The target is a DUF3088 family protein from an unclassified Ensifer, and the sequence used here may be just one domain of it. Its binding site spans a helix and the loop that follows, several strands, a hairpin turn and the N-terminus. The binder is a nanobody, numbered sequentially along its chain rather than by an antibody scheme. All structures and binding outcomes here are computed predictions, not measurements.

Target sequence: MTTQKLFLLTPGFEADGEKQFCPDCMLLEGVLAVFGQETAGLEVVRVPFAKPRKLLVDLVGEEHQSCPALVREVNGRLVAIDDPKQILAVLHEDFGIPTARGMA

Starting nanobody: EVQLVESGGGLVQAGGSLRLSCAASGFTLSDYHTTWYRQAPGKEREWVAAIASSGMTFYADSVKGRFTISRDNSKNTVYLQMNSLKPEDTAVYYCNVGSPSYTREELDYWGQGTQVTVSS

Folding the sequences together gives this model.
């Protein structure tokens, strides 16, 4: 396993003239809050809504700057997992959070 | 002219330290990702640590807490500080410099490797 970094949009951003939040990022914020002991070794990086999300783009490119994103090394390259279902599965396997009911 | 020169390998006793260097000329290292790989005899090449152009660092679990990757932009050099060395760290260490994964730039540059041998 390699170092993993979870990228989330900062909650409460301005978009289209109103305050909004990313629902999938908030799901993961809830997981981190409840299972903080299990995920203590996971680095979380919060980025602004506005594109380009430079920290993420630098790692995985403009085509993969959607959040949430779990960045990790696979076969010598940094890749982003941006499907919340897949992110939760990796967090279960690597950090031992409970499985997400109904998202298998 | 593009050059990538590795140095710092050698023989060291278990528990010891070494610092590997990967010095570049002909391009700016901080525009690219730099990765250390290693290959022990009879094993496949193993990813060890990386530093992104942004300065973010990533480590294999086998070396996390013992190895530190860093970059000195004024010297156009990436380092791998290896502490608490174990016999299983014995390998040829390779520096790779490549474009960020999202670009089509052709930079995919490898050093010739430097031998690290850790005696028990």
């Amino acid at each position: 396993m390699t170092t993993q970094k979870l990228f989330l949009l900062t909650p409460g951003f301005e978009a289209d003239g109103e305050k909004q939040f990313c629902p999938d990022c908030m799901l993961l914020e809830g997981v981190l809050a409840v299972f903080g002991q299990e995920t203590a070794g996971l680095e979380v990086v919060r980025v602004p809504f506005a594109k380009p999300r430079k920290l993420l783009v630098d790692l995985v490119g403009e085509e993969h700057q959607s959040c949430p994103a779990l960045v990790r090394e696979v076969n010598g390259r940094l890749v982003a997992i941006d499907d919340p279902k897949q992110i939760l599965a990796v967090l279960h396997e690597d950090f031992g959070i409970p499985t997400a009911r109904g998202m298998a | 002219e593009v050059q990538l020169v590795e140095s710092g390998g050698g023989l060291v006793q278990a528990g010891g330290s070494l610092r590997l260097s990967c010095a570049a000329s002909g391009f700016t290292l901080s525009d690219y990702h730099t990765t250390w790989y290693r290959q022990a005899p009879g094993k496949e090449r193993e990813w060890v640590a990386a530093i992104a152009s942004s300065g973010m660092t990533f480590y294999a679990d086998s070396v996390k807490g013992r190895f530190t990757i860093s970059r000195d932009n004024s010297k156009n050099t990436v380092y791998l500080q290896m502490n608490s060395l174990k016999p299983e760290d014995t390998a040829v260490y390779y520096c790779n410099v490549g474009s960020p994964s999202y670009t089509r730039e052709e930079l995919d540059y490898w050093g010739q490797g430097t031998q690290v041998t850790v005696s028990s």

At the start, the nanobody's Ser53 and Ser54 in CDR2 hydrogen bond to target Asp58, while its Phe58 lies against target Thr3, Lys5, Leu59, Val71 and Leu78. Each design mutates the running best and is compared with it.

The first design, P100A in CDR3, is predicted to bind more tightly. The proline only grazes target Asp58, whereas alanine rests on target Leu59 and forms a backbone hydrogen bond with target Gly61. Removing the proline ring frees an amide NH and loosens the backbone, which may let the loop settle closer. This becomes the running best.

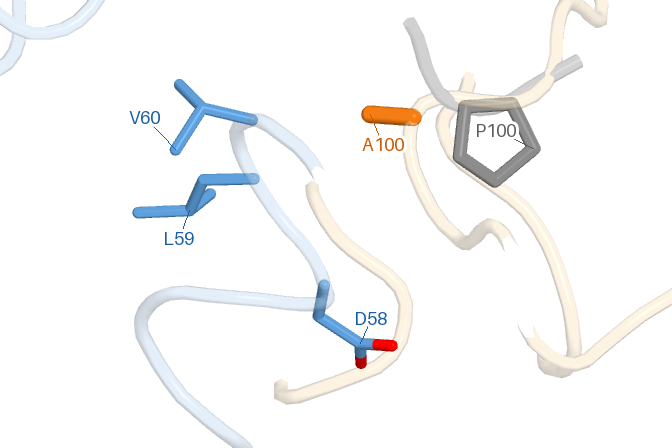
P100A near target Asp58, Leu59 and Val60, with the old side chain gray, the new one orange and target residues blue. In every panel, a dashed line is a polar contact in that particular model; only those that persist from model to model count as bonds in the text.

With S54Y in CDR2, predicted binding is much weaker. In the running best, the serine makes only glancing contact with target Leu55 and Asp58. The tyrosine variant has no reliable pose, so contacts cannot explain the loss.

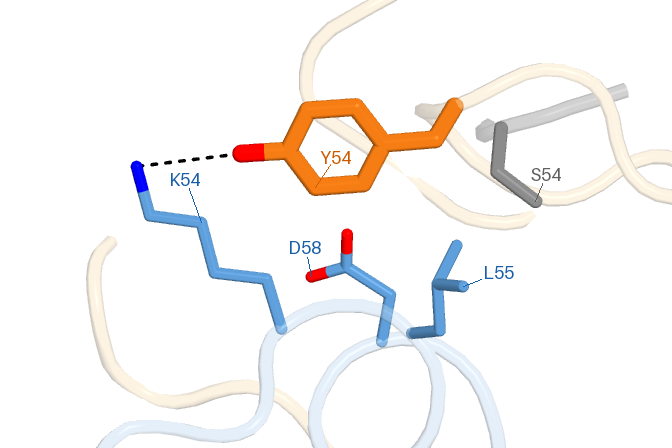
S54Y beside target Lys54, Leu55 and Asp58.

S101Y in CDR3 is computed to be strongly unfavorable. The serine hardly reaches target Val57, and tyrosine does lie against target Val60 and Gly61. However, the neighboring Ala100 loses target Leu59, suggesting that the ring makes its contacts by displacing the loop.

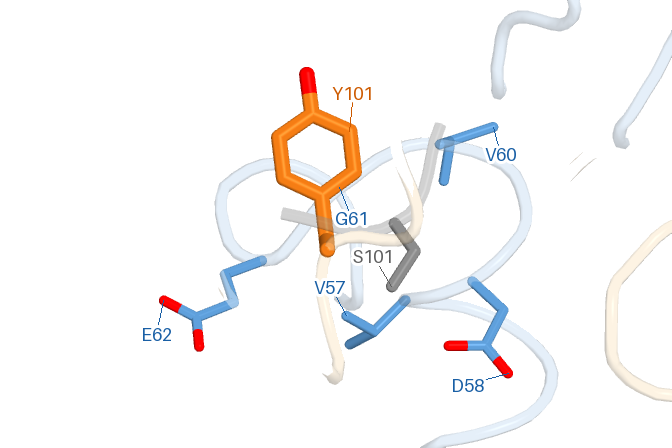
S101Y with target Val57, Val60, Gly61 and Glu62.

The CDR2 mutation S53K is predicted to bind much more weakly. Serine hydrogen bonds to target Asp58, and although lysine could in principle pair with that acid, no dependable pose emerges. A short hydroxyl side chain probably fits where a long, charged one does not.

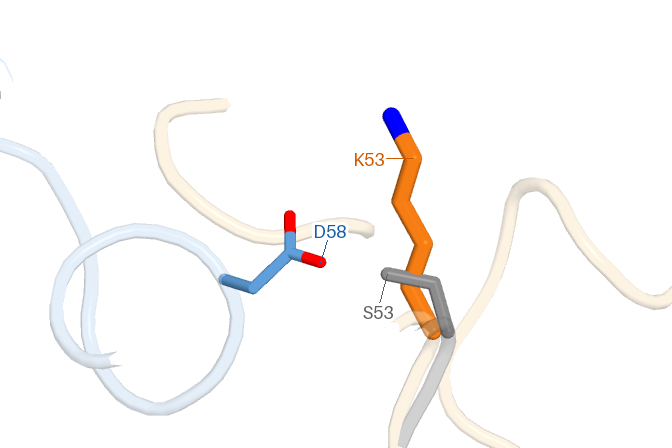
S53K near target Asp58, overlaid on the earlier pose.

Combining S54Y with G98Y in CDR3 makes predicted binding much stronger. Tyr54 now lies along the target helix at Lys54, Leu55 and Asp58, and its backbone hydrogen bonds to Asp58. Gly98 had no lasting contact, but Tyr98 rests against target Arg77, whose flat, charged end suits an aromatic ring. Framework Tyr37 also gains a hydrogen bond to that arginine. Since S54Y alone was unfavorable, Tyr98 may steady a pose in which Tyr54 fits, though G98Y is not tested alone. Both mutations are carried forward.

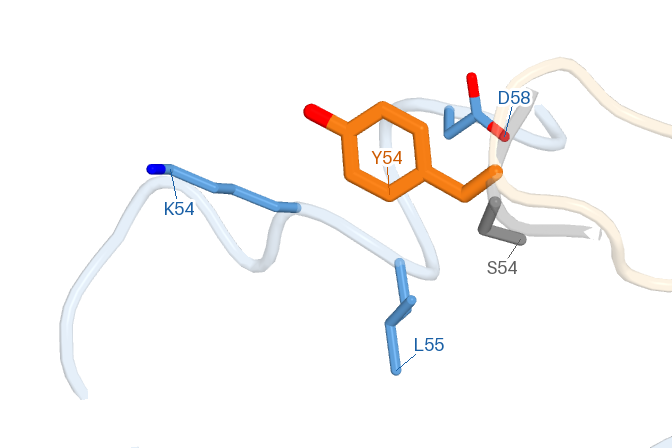
S54Y with target Lys54, Leu55 and Asp58.

The CDR3 pair Y98W and Y102N is predicted to bind more weakly. Tryptophan still covers target Arg77. Asn102 keeps the backbone hydrogen bond to target Glu62 but lacks the tyrosine's packing against it, and the binder's Ser53 loses a hydrogen bond to target Asp58. Either mutation could be responsible.

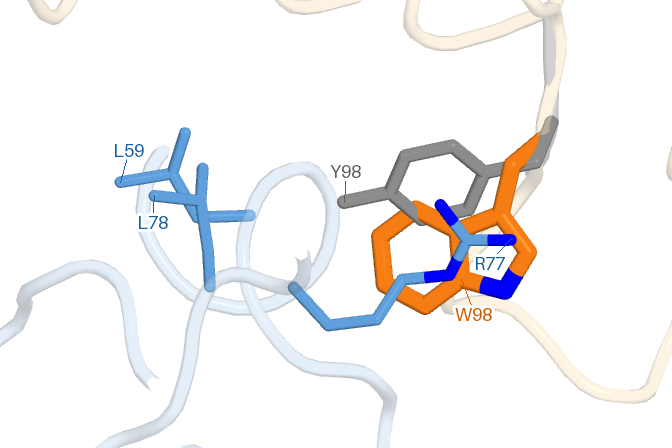
Y98W near target Leu59, Arg77 and Leu78.

For S53A together with N96D in CDR3, predicted binding is much weaker. Asp96 turns a hydrogen bond with target Arg77 into a salt bridge, but Ala53 gives up the serine's hydrogen bonds to target Asp58. The binder's Ser101 also lets go of target Glu62. Losing the serine is a plausible cause, although burying a new charge can be costly too.

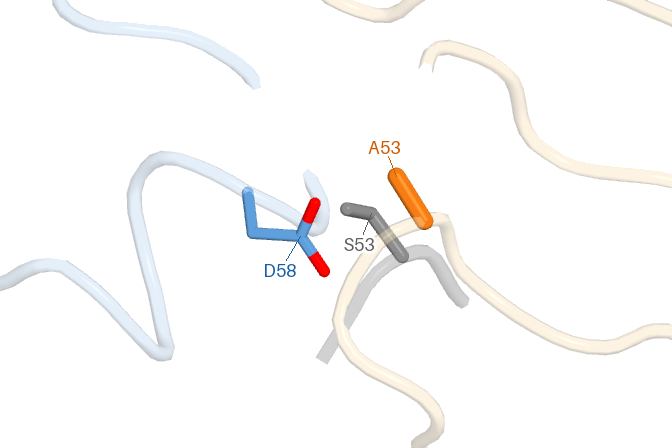
S53A next to target Asp58.

S101Y, made on the current running best, is computed to be unfavorable. Here the serine hydrogen bonds to target Glu62, and tyrosine replaces that bond with packing. The binder's Tyr37 loses its bond to target Arg77, and its Tyr54 slips off target Leu55. As before, a ring at position 101 appears to disturb other contacts.

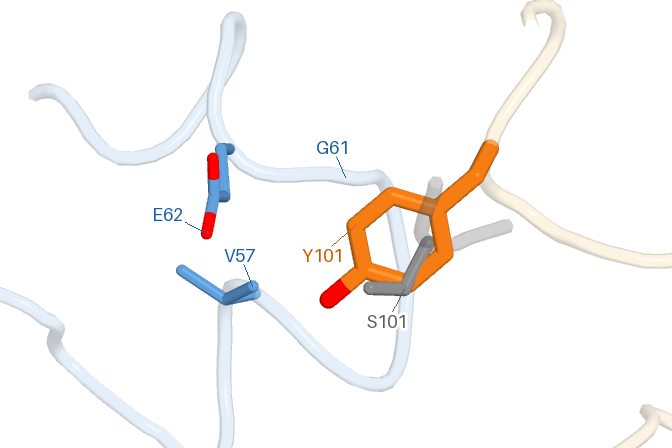
S101Y with target Val57, Gly61 and Glu62.

A design with Y54M and Y59E, both in CDR2, is predicted to bind more weakly. Methionine touches the same helix residues as Tyr54, and Glu59 keeps the backbone bonds to target Thr3 while adding one through its side chain. The visible losses lie elsewhere, including binder His33 against target Leu59 and binder Tyr37 with target Arg77. Neither mutation can be singled out.

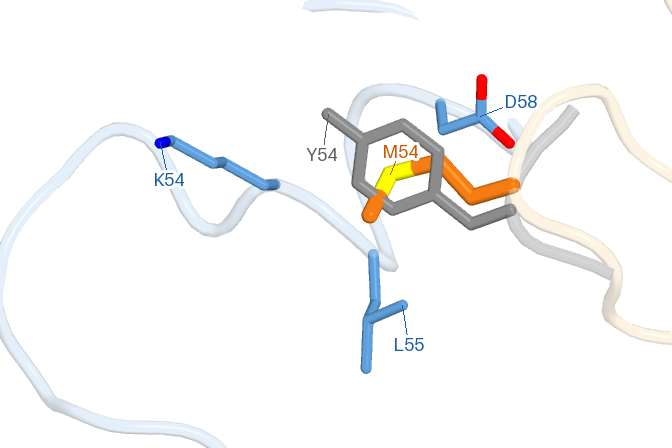
Y54M beside target Lys54, Leu55 and Asp58.

Pairing A52N in CDR2 with A100L is computed to be strongly unfavorable. Ala52 sits at the edge of contact with target Asp58 and Leu59, and Ala100 by now rests on target Val60. Both replacements are larger, so crowding is possible, but there is no trustworthy pose to confirm it.

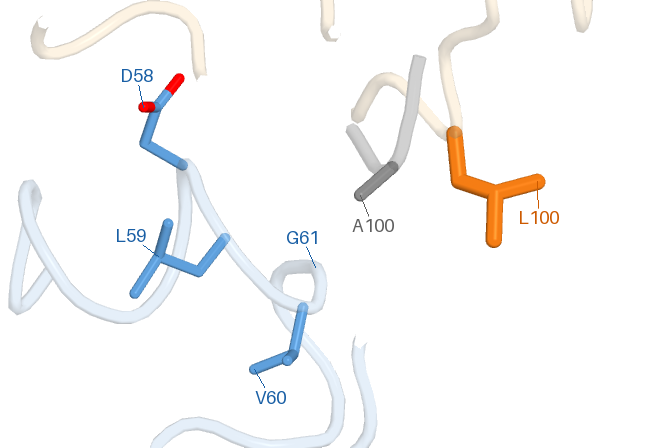
A100L near target Asp58, Leu59, Val60 and Gly61, overlaid on the earlier pose.

With Y98D, predicted binding is much weaker. Aspartate offers a charge complementary to target Arg77, but it removes the ring that lay against that residue, and the complex can no longer be placed reliably. Position 98 seems to need a broad surface more than an opposite charge.

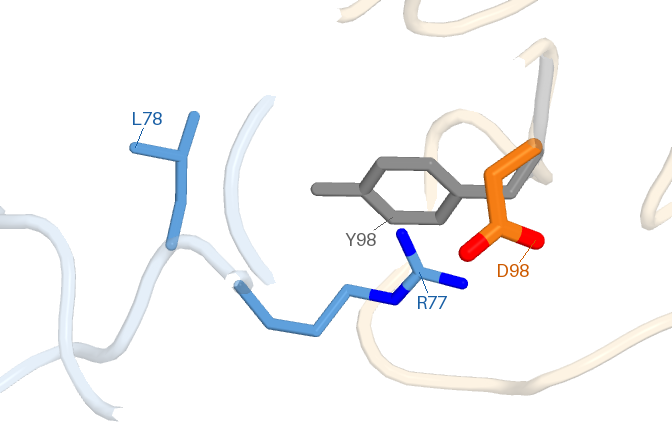
Y98D near target Arg77 and Leu78, overlaid on the earlier pose.

The double mutant S53Y and S101F is predicted to bind much more weakly, and its pose is uncertain. The two serines hydrogen bond to target Asp58 and Glu62, respectively. Their effects cannot be separated here, but the result agrees with the earlier losses from larger side chains at each position.

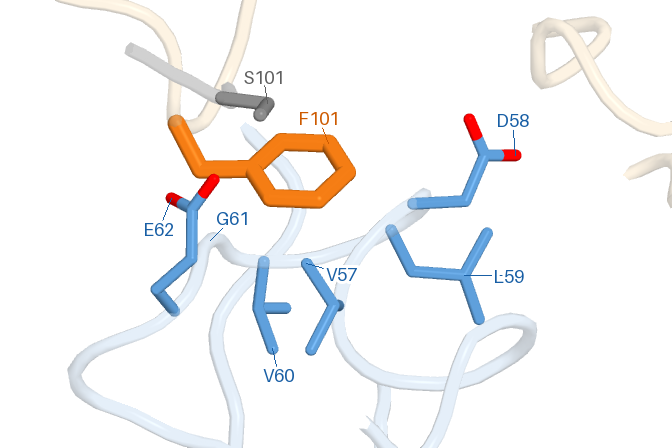
S101F along the target segment from Val57 to Glu62, overlaid on the earlier pose.

A100W is computed to be unfavorable. Tryptophan contacts target Leu59 in place of alanine's Val60, while the binder's Ser101 and Tyr102 lose their hydrogen bonds to target Glu62. The bulky ring probably pushes the adjoining part of CDR3 out of position.

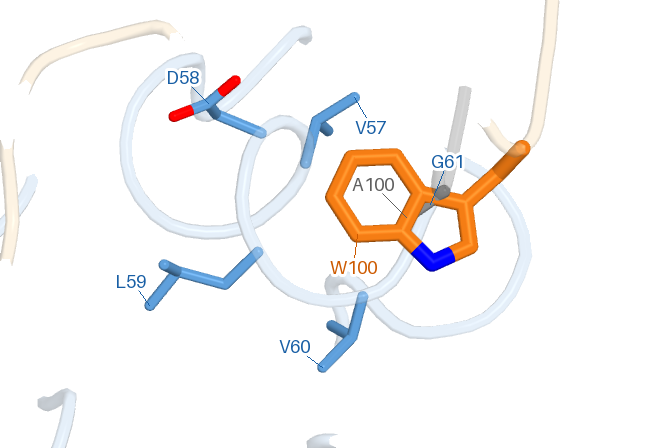
A100W along the target segment from Val57 to Gly61.

Predicted binding is much weaker with Y59Q. Glutamine preserves the backbone hydrogen bonds to target Thr3, so the local contacts do not explain the drop. Framework Asp61 loses its bonds to target Met1 and Thr2, and the binder's Tyr102 loses its bond to target Glu62. The tyrosine may support the nanobody's own shape.

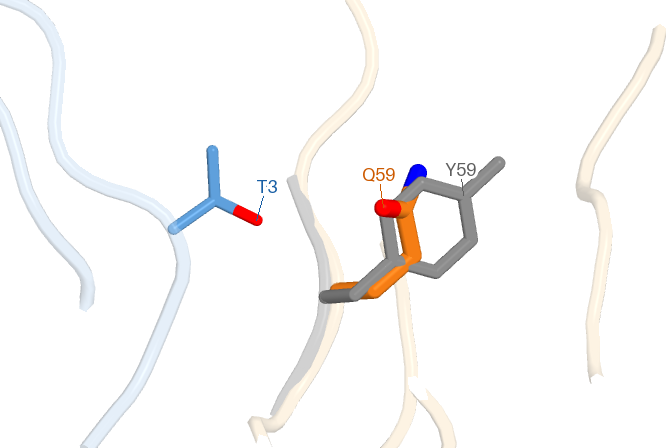
Y59Q next to target Thr3.

F58Y in CDR2 is predicted to bind much more weakly. It adds only a hydroxyl, yet leaves no convincing pose. Phenylalanine nestles among target Thr3, Lys5, Leu59, Val71 and Leu78, a largely nonpolar pocket that probably offers the hydroxyl neither room nor a partner.

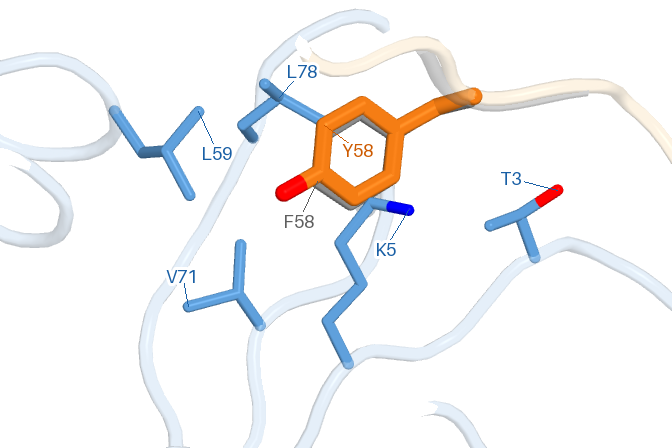
F58Y among target Thr3, Lys5, Leu59, Val71 and Leu78, overlaid on the earlier pose.

With H33I in CDR1 and M56L in CDR2, predicted binding is stronger. Histidine hydrogen bonded to the target backbone at Asp58 and Leu59, whereas isoleucine lies against target Leu59 and Leu78. Leu56 keeps methionine's contacts with target Lys5 and Phe7 but no longer reaches Val45, Leu55 or Leu59. A better nonpolar match at position 33, or a less flexible side chain at 56, could account for the gain. Both mutations are kept.

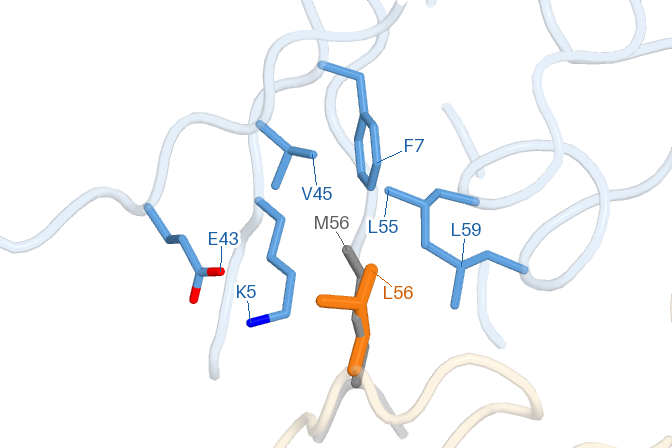
M56L with target Lys5, Phe7, Val45, Leu55 and Leu59.

That design is the best overall. It carries H33I, S54Y, M56L, G98Y and P100A, has a confidently modelled interface, and is predicted to bind much more tightly than the starting nanobody.

Final nanobody: EVQLVESGGGLVQAGGSLRLSCAASGFTLSDYITTWYRQAPGKEREWVAAIASYGLTFYADSVKGRFTISRDNSKNTVYLQMNSLKPEDTAVYYCNVYSASYTREELDYWGQGTQVTVSS

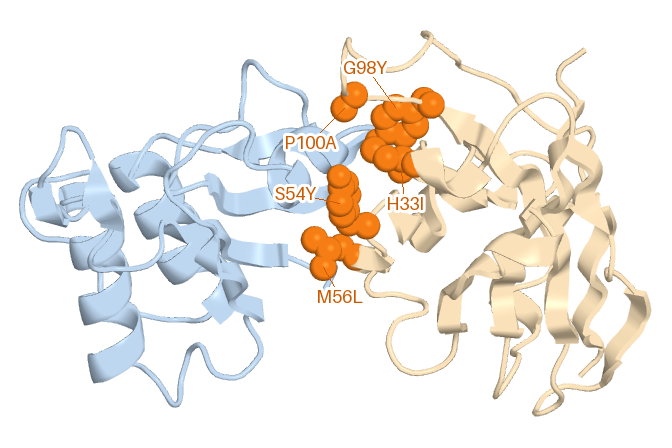
The final complex, with the target pale blue, the binder pale orange and the side chains that differ from the start as orange spheres.

The predictions favor a nonpolar center around target Leu59, Val71 and Leu78, met by binder Phe58 and Ile33, with Leu56 against target Lys5 and Phe7. They favor an aromatic ring at binder position 98 against target Arg77, which Tyr37, Asn96 and Asp108 also engage, and Tyr54 on the target helix when Tyr98 accompanies it. Small residues suit the binder positions facing that helix and its following loop: Ser53 for target Asp58, Ala100 for target Val60 and Ser101 for target Glu62. Binder Tyr59 is best retained, even though it holds target Thr3 through its backbone.

The predictions disfavor bulk at binder positions 53, 100 and 101, a hydroxyl on Phe58, and trading a fitted ring or a short hydrogen bond for a charge simply because the opposite charge lies nearby.